# Interface edits in a nanobody designed against an SCP domain-containing protein

The target surface covered by this nanobody (VHH) consists of a short helix, an adjacent strand and the loops around them. It belongs to an SCP domain-containing protein from the Bacteroidota/Chlorobiota group. Every structure and outcome described here is computed, and none comes from measurement.

Target sequence: MLAEILVALLVTVFSIQEGSHAPIVRHRPDSLEANVVAVVNSVRSDPASFIPAVDRYERHVRSFTKDPTALRRAVLEVRTVLKKLKPLPPLIISDALQAAADLHALDIETYGTMGHIGHDGSDPSTRIAKFGRFTSYGENVTYGHMTAELIVASFLVDEGTPDRGHRKSLLAPNYTAIGVGIGSHVTYSRACVIVVGEP

Starting nanobody: EVQLVESGGGLVQPGGSLRLSCAASGFTIIGFKMAWFRQAPGKEREFVAESRRGRPPRYGASVVGRFTMSRDDSKNTVYLQMNSLRAEDTAVYYCAAFELLGPYQYKGYWGQGTLVTVSS

Predicted complex (target, then binder):
Amino acid sequence: MLAEILVALLVTVFSIQEGSHAPIVRHRPDSLEANVVAVVNSVRSDPASFIPAVDRYERHVRSFTKDPTALRRAVLEVRTVLKKLKPLPPLIISDALQAAADLHALDIETYGTMGHIGHDGSDPSTRIAKFGRFTSYGENVTYGHMTAELIVASFLVDEGTPDRGHRKSLLAPNYTAIGVGIGSHVTYSRACVIVVGEP
Amino acid sequence: EVQLVESGGGLVQPGGSLRLSCAASGFTIIGFKMAWFRQAPGKEREFVAESRRGRPPRYGASVVGRFTMSRDDSKNTVYLQMNSLRAEDTAVYYCAAFELLGPYQYKGYWGQGTLVTVSS
Repeated sequence: MLAEILVALLVTVFSIQEGSHAPIVRHRPDSLEANVVAVVNSVRSDPASFIPAVDRYERHVRSFTKDPTALRRAVLEVRTVLKKLKPLPPLIISDALQAAADLHALDIETYGTMGHIGHDGSDPSTRIAKFGRFTSYGENVTYGHMTAELIVASFLVDEGTPDRGHRKSLLAPNYTAIGVGIGSHVTYSRACVIVVGEP
Repeated sequence: EVQLVESGGGLVQPGGSLRLSCAASGFTIIGFKMAWFRQAPGKEREFVAESRRGRPPRYGASVVGRFTMSRDDSKNTVYLQMNSLRAEDTAVYYCAAFELLGPYQYKGYWGQGTLVTVSS
């Protein structure tokens, strides 16, 4: 972590070769955060291509699901959705949404928080409003998944949520912006917070 | 058309008090989470207070004990009573309304802000 921060700072300070502006350091290449954004945008640009990942997700969770019928139904449903979905525009990392996602990921890491309500009682609307103004937005949180593919597949299958709100939020054509926060969790090892919105 | 209009800002000395108002039109505040935020020049926007009908207001750590938020549903208005003001309270104060579209999905509305300056 310190070495990653130092490297990013040195690269930013020593972008001397081209004399260009240094990008804002949000995600290191190949970080889990960067990979989650890339997977979400891969699904949006070519939805049917993600179907094998949905099937891998089903195999991964089948042995510990409490409701295999709900899992199977959600998988078949999302396969149909992905086959028919037309390409969607990419979501662009927003400084404001990234800051909101990081804030909640830090809360999860610090306090062992479950769900969307921070230790201070804040909800996503409070956190996002600190950093920007959005016409609409949503937050997705999941725990225990170690790869970007599993994280995104869990939200798209959404077998525990009958209205499929996590799926709908990631596939919403009106959203244009994204932020992704990763935190450790005392019980589940890892949490991922995805915040999406439109300005 | 949804509008939020803040009023009551101004210049006040340290230790003084101000009462801000936010009048809403185009919707009723009853079903909304109403909130106050503030932003000083060059700083991040800071959460000040929020209120939902039927729940106690919640406050930011920097203002708890000094500020009181209230709502008057019959006048479609929320208020922020600011006591024991300090120089650090100098900011533009914004009223916000949040409509819950689904679990943790929101639509937000903002006022134009009212300036509060705390200076001797």

Residues are numbered sequentially along each chain, without an antibody numbering scheme. In the starting model, the binder's CDR3 runs along the target strand T135–E139. CDR1 and CDR2 meet the target loop D120–D123 and the start of the following helix, while framework residues cover the helix and the loop beyond it. Each mutant is made from, and compared with, the best design so far.

## The CDR3 strand and the CDR2 flank

The first mutant carries Q105R in CDR3, where the glutamine hydrogen-bonds to the backbone of target G165. Predicted binding is improved, and the edit is carried forward. The arginine keeps that bond and also lies against target G138, so its longer reach probably adds useful contact.

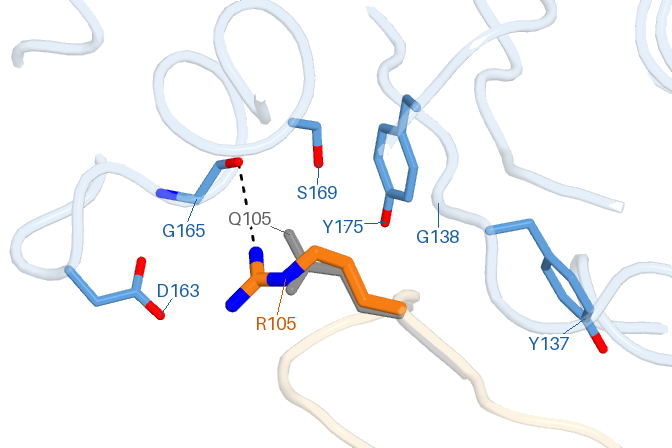
Q105R beside target G138, D163 and G165, with the old side chain in gray, the new one in orange and target residues in blue. Throughout, dashed lines are the polar contacts of just the one model drawn; the description keeps to bonds found in a majority of the models.

E50N and Y104F are introduced together. E50 in CDR2 hydrogen-bonds to target T126, while Y104 in CDR3 rests on target H116, I117 and P124 and pairs its backbone with that of E139. By the model, this mutant is far less likely to bind, and both edits are dropped. The nanobody cannot be placed reliably, and the effect of losing the carboxylate cannot be separated from that of losing the tyrosine hydroxyl.

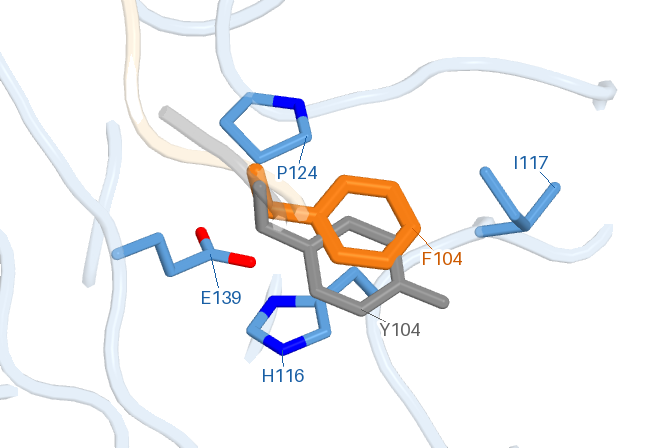
Y104F with target H116, I117, P124 and E139.

R58S shortens a CDR2 arginine that hydrogen-bonds to the backbone of target D120 and G121 and lies across G121 and S122. The edit is expected to reduce affinity greatly and is not kept. No dependable bound arrangement emerges. Serine is probably too short to reach the loop backbone as arginine does.

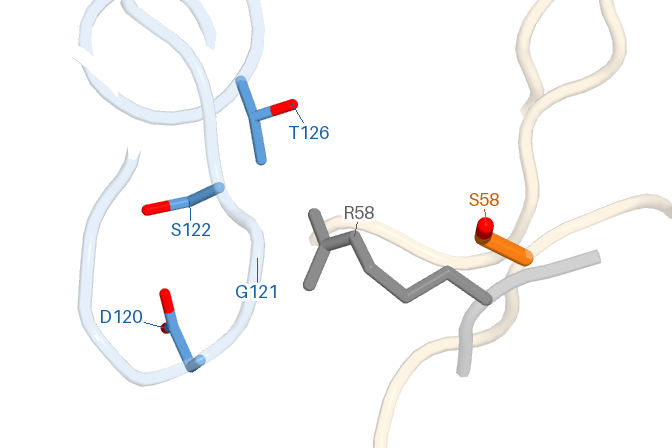
R58S with target D120, G121 and S122.

R58N replaces the same loop-contacting arginine with a neutral amide. Predicted binding is reduced, so R58 stays. The asparagine only grazes target G121. Together with serine, it suggests that polarity alone is insufficient here and that the site favors a long hydrogen-bond donor.

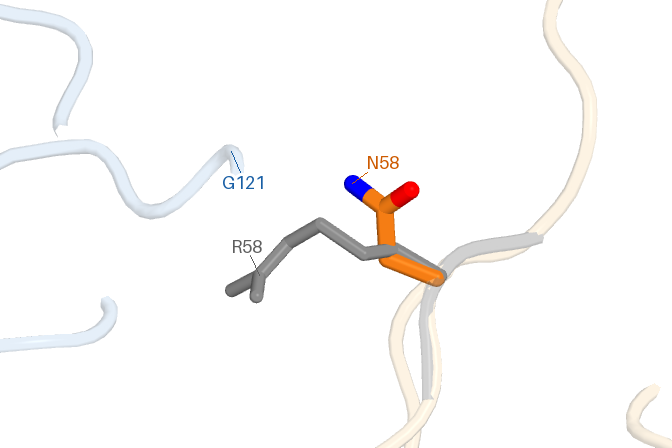
R58N near target G121, with the old binder laid onto the new pose.

Y106Q changes a CDR3 tyrosine that hydrogen-bonds to target D123, nestles against P124, S125 and Y137, and pairs its backbone with that of Y137. The model makes binding much less likely, and the tyrosine is retained. The mutant's position on the target is uncertain. A flexible amide presumably cannot fill the space between helix and strand as the ring does.

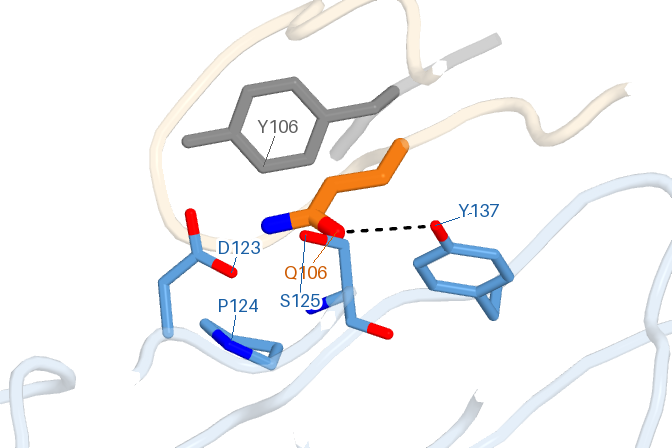
Y106Q with target D123, P124, S125 and Y137.

Next along CDR3, K107R replaces a lysine that rests on target T135. This edit is expected to enhance affinity and joins Q105R in the best design so far. The arginine preserves the positive charge but only brushes target T135 and S136, so the contacts do not explain the gain.

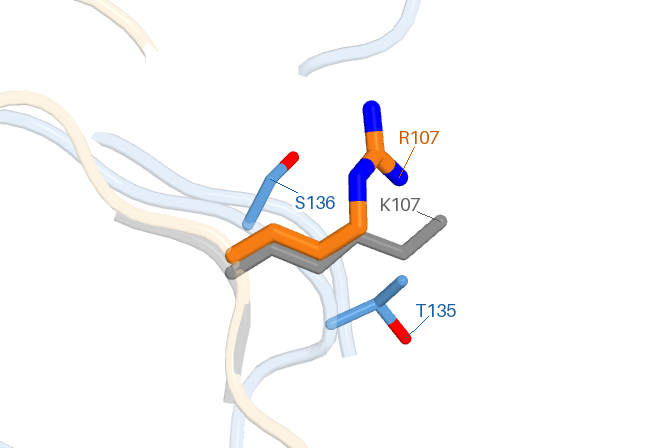
K107R beside target T135 and S136.

## Around target D123 and the start of the helix

G31D in CDR1 is combined with R52I in CDR2. G31 has no persistent contact with the target, whereas R52 forms a salt bridge with target D123. Predicted binding is essentially unchanged, and the edits are not adopted. Neither new residue engages the target consistently. The R52 salt bridge appears dispensable in this pairing, perhaps because binder K33 also supplies a positive charge to D123.

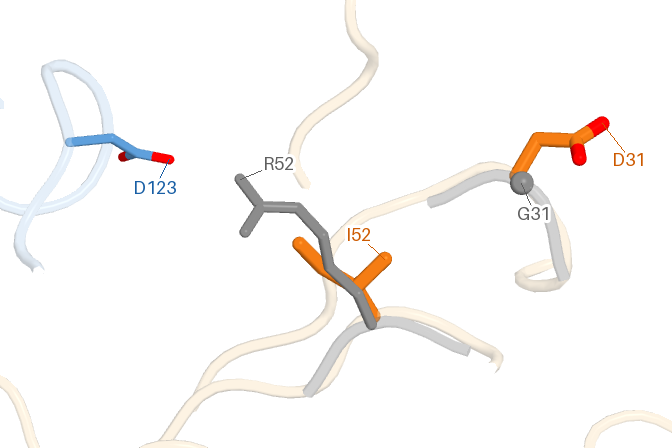
R52I and G31D, shown with target D123.

Another mutant pairs K33R with Y104N. K33 in CDR1 forms a salt bridge with target D123 and hydrogen-bonds to S125 and T126, while the Y104 ring covers target H116, I117 and P124. The pair is expected to reduce affinity and is set aside.

R33 keeps the links to target D123 and S125 but not to T126. N104 retains the backbone pairing with target E139, adds hydrogen bonds to N140 and the backbone of E139 and G165, and touches H166. Elsewhere, binder E50 loses its bond to target T126, and binder Y106 its bond to D123. Disruption of this polar network may outweigh the new contacts, although this mutant alone cannot assign the loss to either edit.

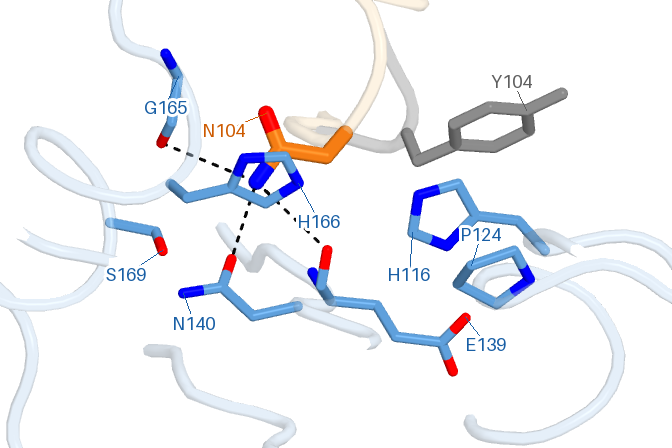
Y104N with target H116, E139, N140, G165 and H166.

Y106K puts a flexible, positively charged side chain in place of the ring that contacts target D123, P124, S125 and Y137. Predicted binding is sharply reduced, and Y106 remains. The model finds no trustworthy placement for the mutant. Although lysine could in principle pair with target D123, charge seems to be no substitute for the tyrosine's shape.

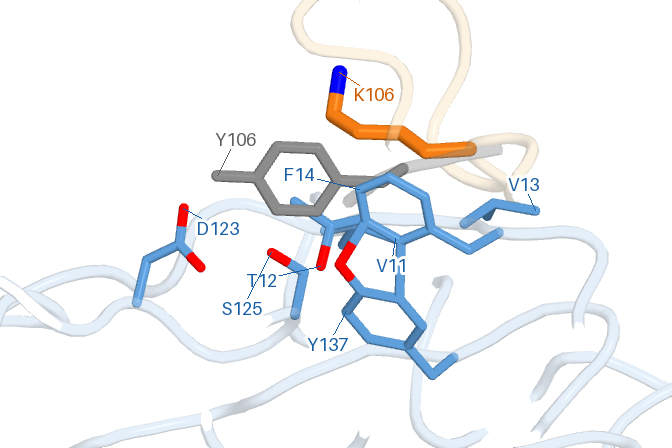
Y106K with target residues including D123, S125 and Y137.

F98E introduces an acid into CDR3 where phenylalanine lies against target S125 and Y137. The mutant is less likely to bind, by the model, and is not carried forward. E98 hydrogen-bonds to both residues but brings a negative charge close to target D123. Binder K33 and E50 lose their bonds to target T126, and binder Y106 loses its bond to D123. Repulsion and the disturbed network probably cost more than the new bonds return.

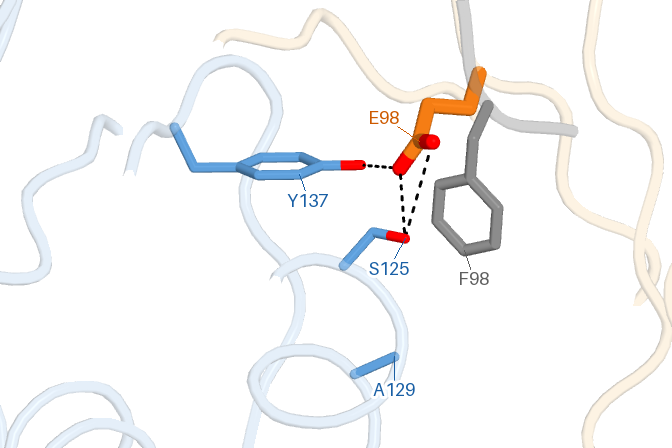
F98E with target S125, A129 and Y137.

K33R is now made alone, at the lysine that links target D123, S125 and T126. A large reduction in affinity is expected, and the lysine stays. No reliable complex is obtained, and the bulkier guanidinium group may fit this polar site poorly despite its matching charge. The same edit fares less badly alongside Y104N, which suggests that the asparagine partly offsets its cost.

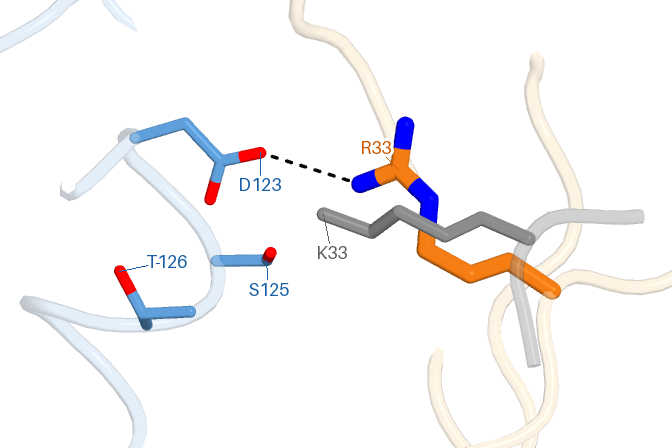
K33R with target D123, S125 and T126.

Y106W and G108L enlarge two CDR3 residues: the tyrosine between target P124 and Y137, and a glycine whose backbone hydrogen-bonds to that of target T135. Predicted binding is greatly reduced, so neither edit is kept. The model cannot settle on a bound geometry. Crowding or loss of the tyrosine hydroxyl could be responsible, but neither edit is tested alone.

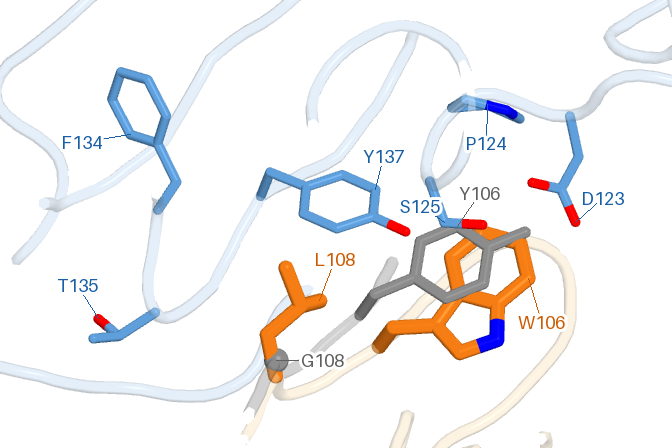
Y106W and G108L with target D123, P124, T135 and Y137.

K33L substitutes a hydrophobic side chain for the lysine bonded to target D123, S125 and T126. By the model, binding becomes far less likely, and the edit is discarded. Leucine makes only glancing contact with those residues, and binder R58 loses its bond to the target D120 backbone. Binder F37 and F98 gain some contact with the helix, which apparently cannot replace the salt bridge and hydrogen bonds.

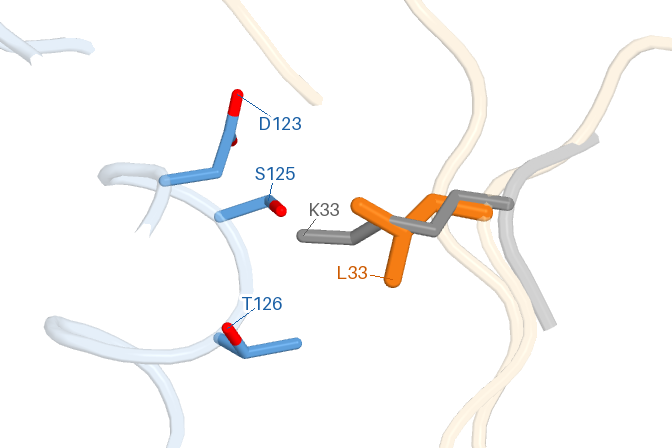
K33L with target D123, S125 and T126.

## CDR3 along target T135–E139

F98M and Y104G together remove two aromatic rings from CDR3. F98 contacts target S125 and Y137, and the Y104 side chain contacts target H116, I117 and P124. Predicted binding is improved, and both edits enter the best design so far.

M98 still touches target S125, and G104 keeps only the backbone pairing with E139. Binder F37 gains contact with target T126, and the binder G111 backbone bonds to target R133, while binder Y106 now touches D123 without a hydrogen bond. Less bulky, more flexible residues may let the nanobody settle better against the target, but neither edit can be credited individually.

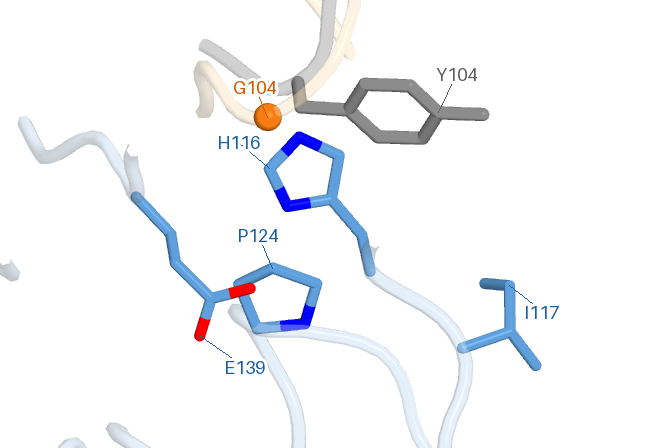
Y104G with target H116, I117, P124 and E139.

M98H places a polar ring where the methionine touches target S125. The edit is expected to reduce affinity substantially, so M98 is retained. Histidine still meets S125, but the nanobody shifts, losing the contacts of F37 and E50 with target T126 and of G111 with target R133. Taken with F98E, this suggests that the position prefers a nonpolar side chain.

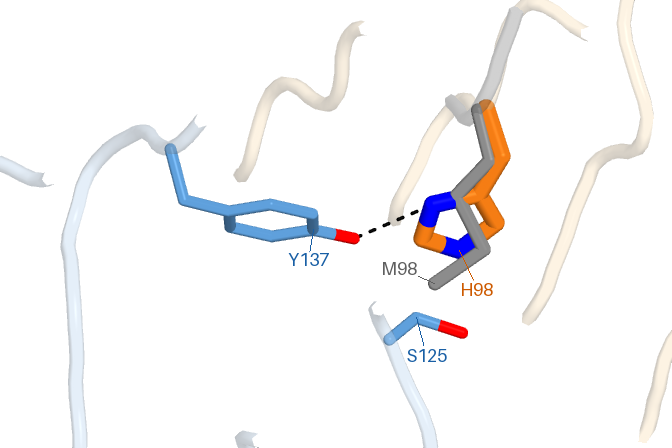
M98H with target S125 and Y137, with the old binder laid onto the new pose.

G108H adds a side chain to the glycine that pairs with the backbone of target T135. This mutant is more likely to bind, by the model, and becomes the best design so far. Histidine preserves the pairing, lies against target T135 and Y137, and hydrogen-bonds to Y137. Binder Y106 regains its bond to target D123, while target R133 gains contact with binder R45 and loses it with Y94 and G111. The benefit probably comes from covering strand surface that glycine leaves open.

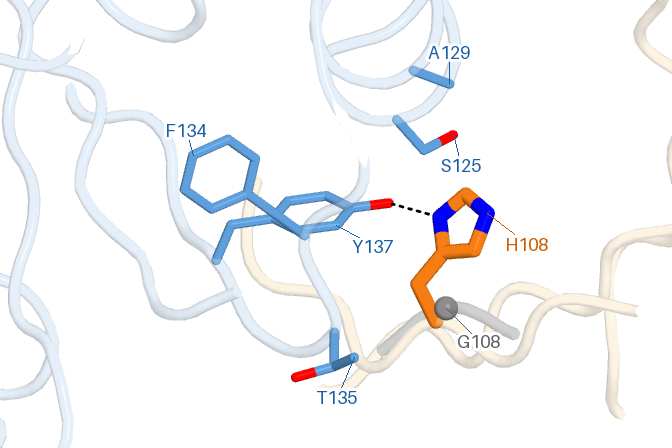
G108H with target F134, T135 and Y137.

G102N and Y106T alter a CDR3 glycine that lightly touches target D163 and the tyrosine that contacts target D123, P124, S125 and Y137. Predicted binding is reduced by a wide margin, and the pair is dropped. The placement is too uncertain for contacts to be read. Loss of the ring would be consistent with the other Y106 mutants, although G102N may also contribute.

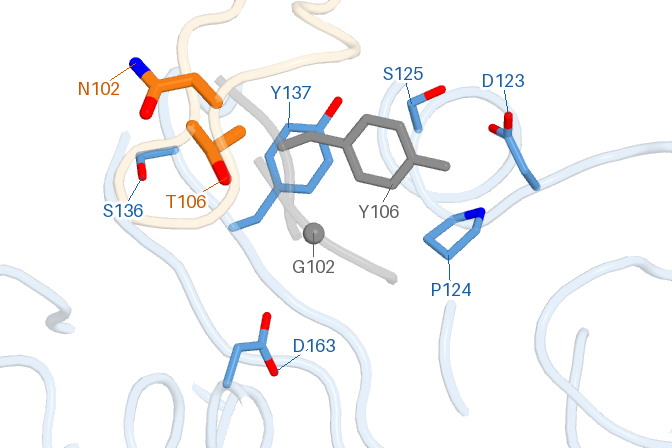
Y106T and G102N with target D123, P124, Y137 and D163, with the mutant laid onto the earlier design's pose.

G104Q adds a side chain where glycine contacts the target only through backbone pairing with E139. The model rates this mutant much less likely to bind, and G104 stays. Glutamine keeps the pairing and reaches target H116 and P124. Binder Y106 gains a backbone hydrogen bond to target S136, while binder M98 loses contact with S125. A side chain here may alter how CDR3 sits, but these contacts do not readily explain so large a loss.

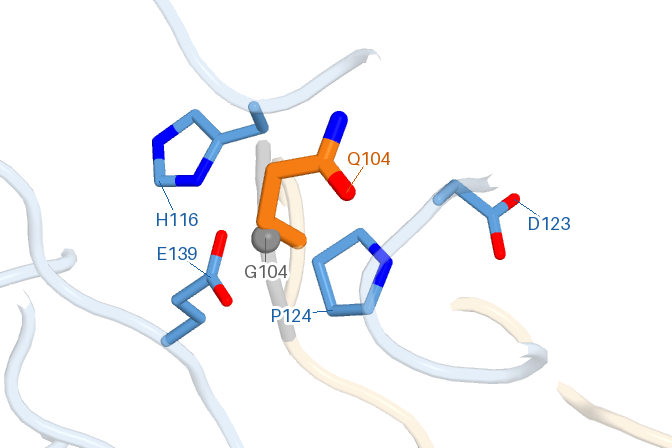
G104Q with target H116, D123, P124 and E139.

## The whole interface

The best design overall carries F98M, Y104G, Q105R, K107R and G108H, all in CDR3. Its predicted binding is greatly improved over that of the starting nanobody, and its interface is modelled with confidence.

Final nanobody: EVQLVESGGGLVQPGGSLRLSCAASGFTIIGFKMAWFRQAPGKEREFVAESRRGRPPRYGASVVGRFTMSRDDSKNTVYLQMNSLRAEDTAVYYCAAMELLGPGRYRHYWGQGTLVTVSS

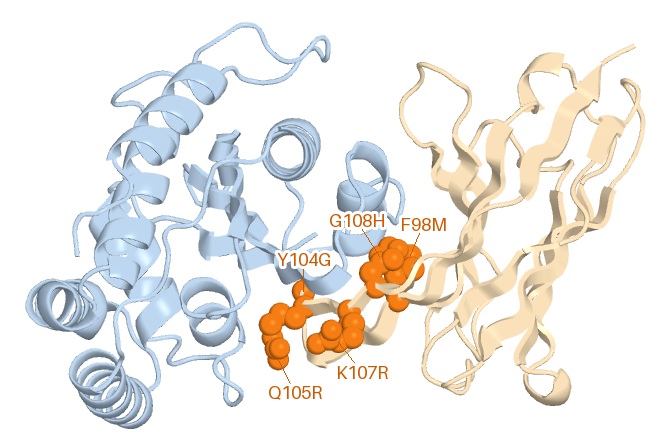
The final complex, with the target in pale blue, the binder in pale orange and side chains that differ from the start as orange spheres.

The predictions favor a binder anchored by three side chains. Lysine at 33 pairs with target D123 and bonds to S125, arginine at 58 reaches the backbone of target D120 and G121, and tyrosine at 106 sits among target P124, S125 and Y137 while bonding to D123. Around them, binder E50 bonds to target T126, and the framework aromatics F37, F47 and W110 cover the helix, although the framework is not tested by any edit.

Along the target strand, the favored CDR3 pairs its backbone at 104, 106 and 108 with target E139, Y137 and T135. The model prefers histidine at 108, glycine at 104 together with methionine at 98, and arginines at 105 and 107, with R105 forming a salt bridge to target D163 in the final complex. It disfavors shortening R58, replacing Y106, exchanging K33 even for arginine, placing an acid or a polar ring at 98, and putting glutamine at 104. Added contacts alone do not ensure better predicted binding, particularly when existing ones around target D123, S125 and T126 are lost.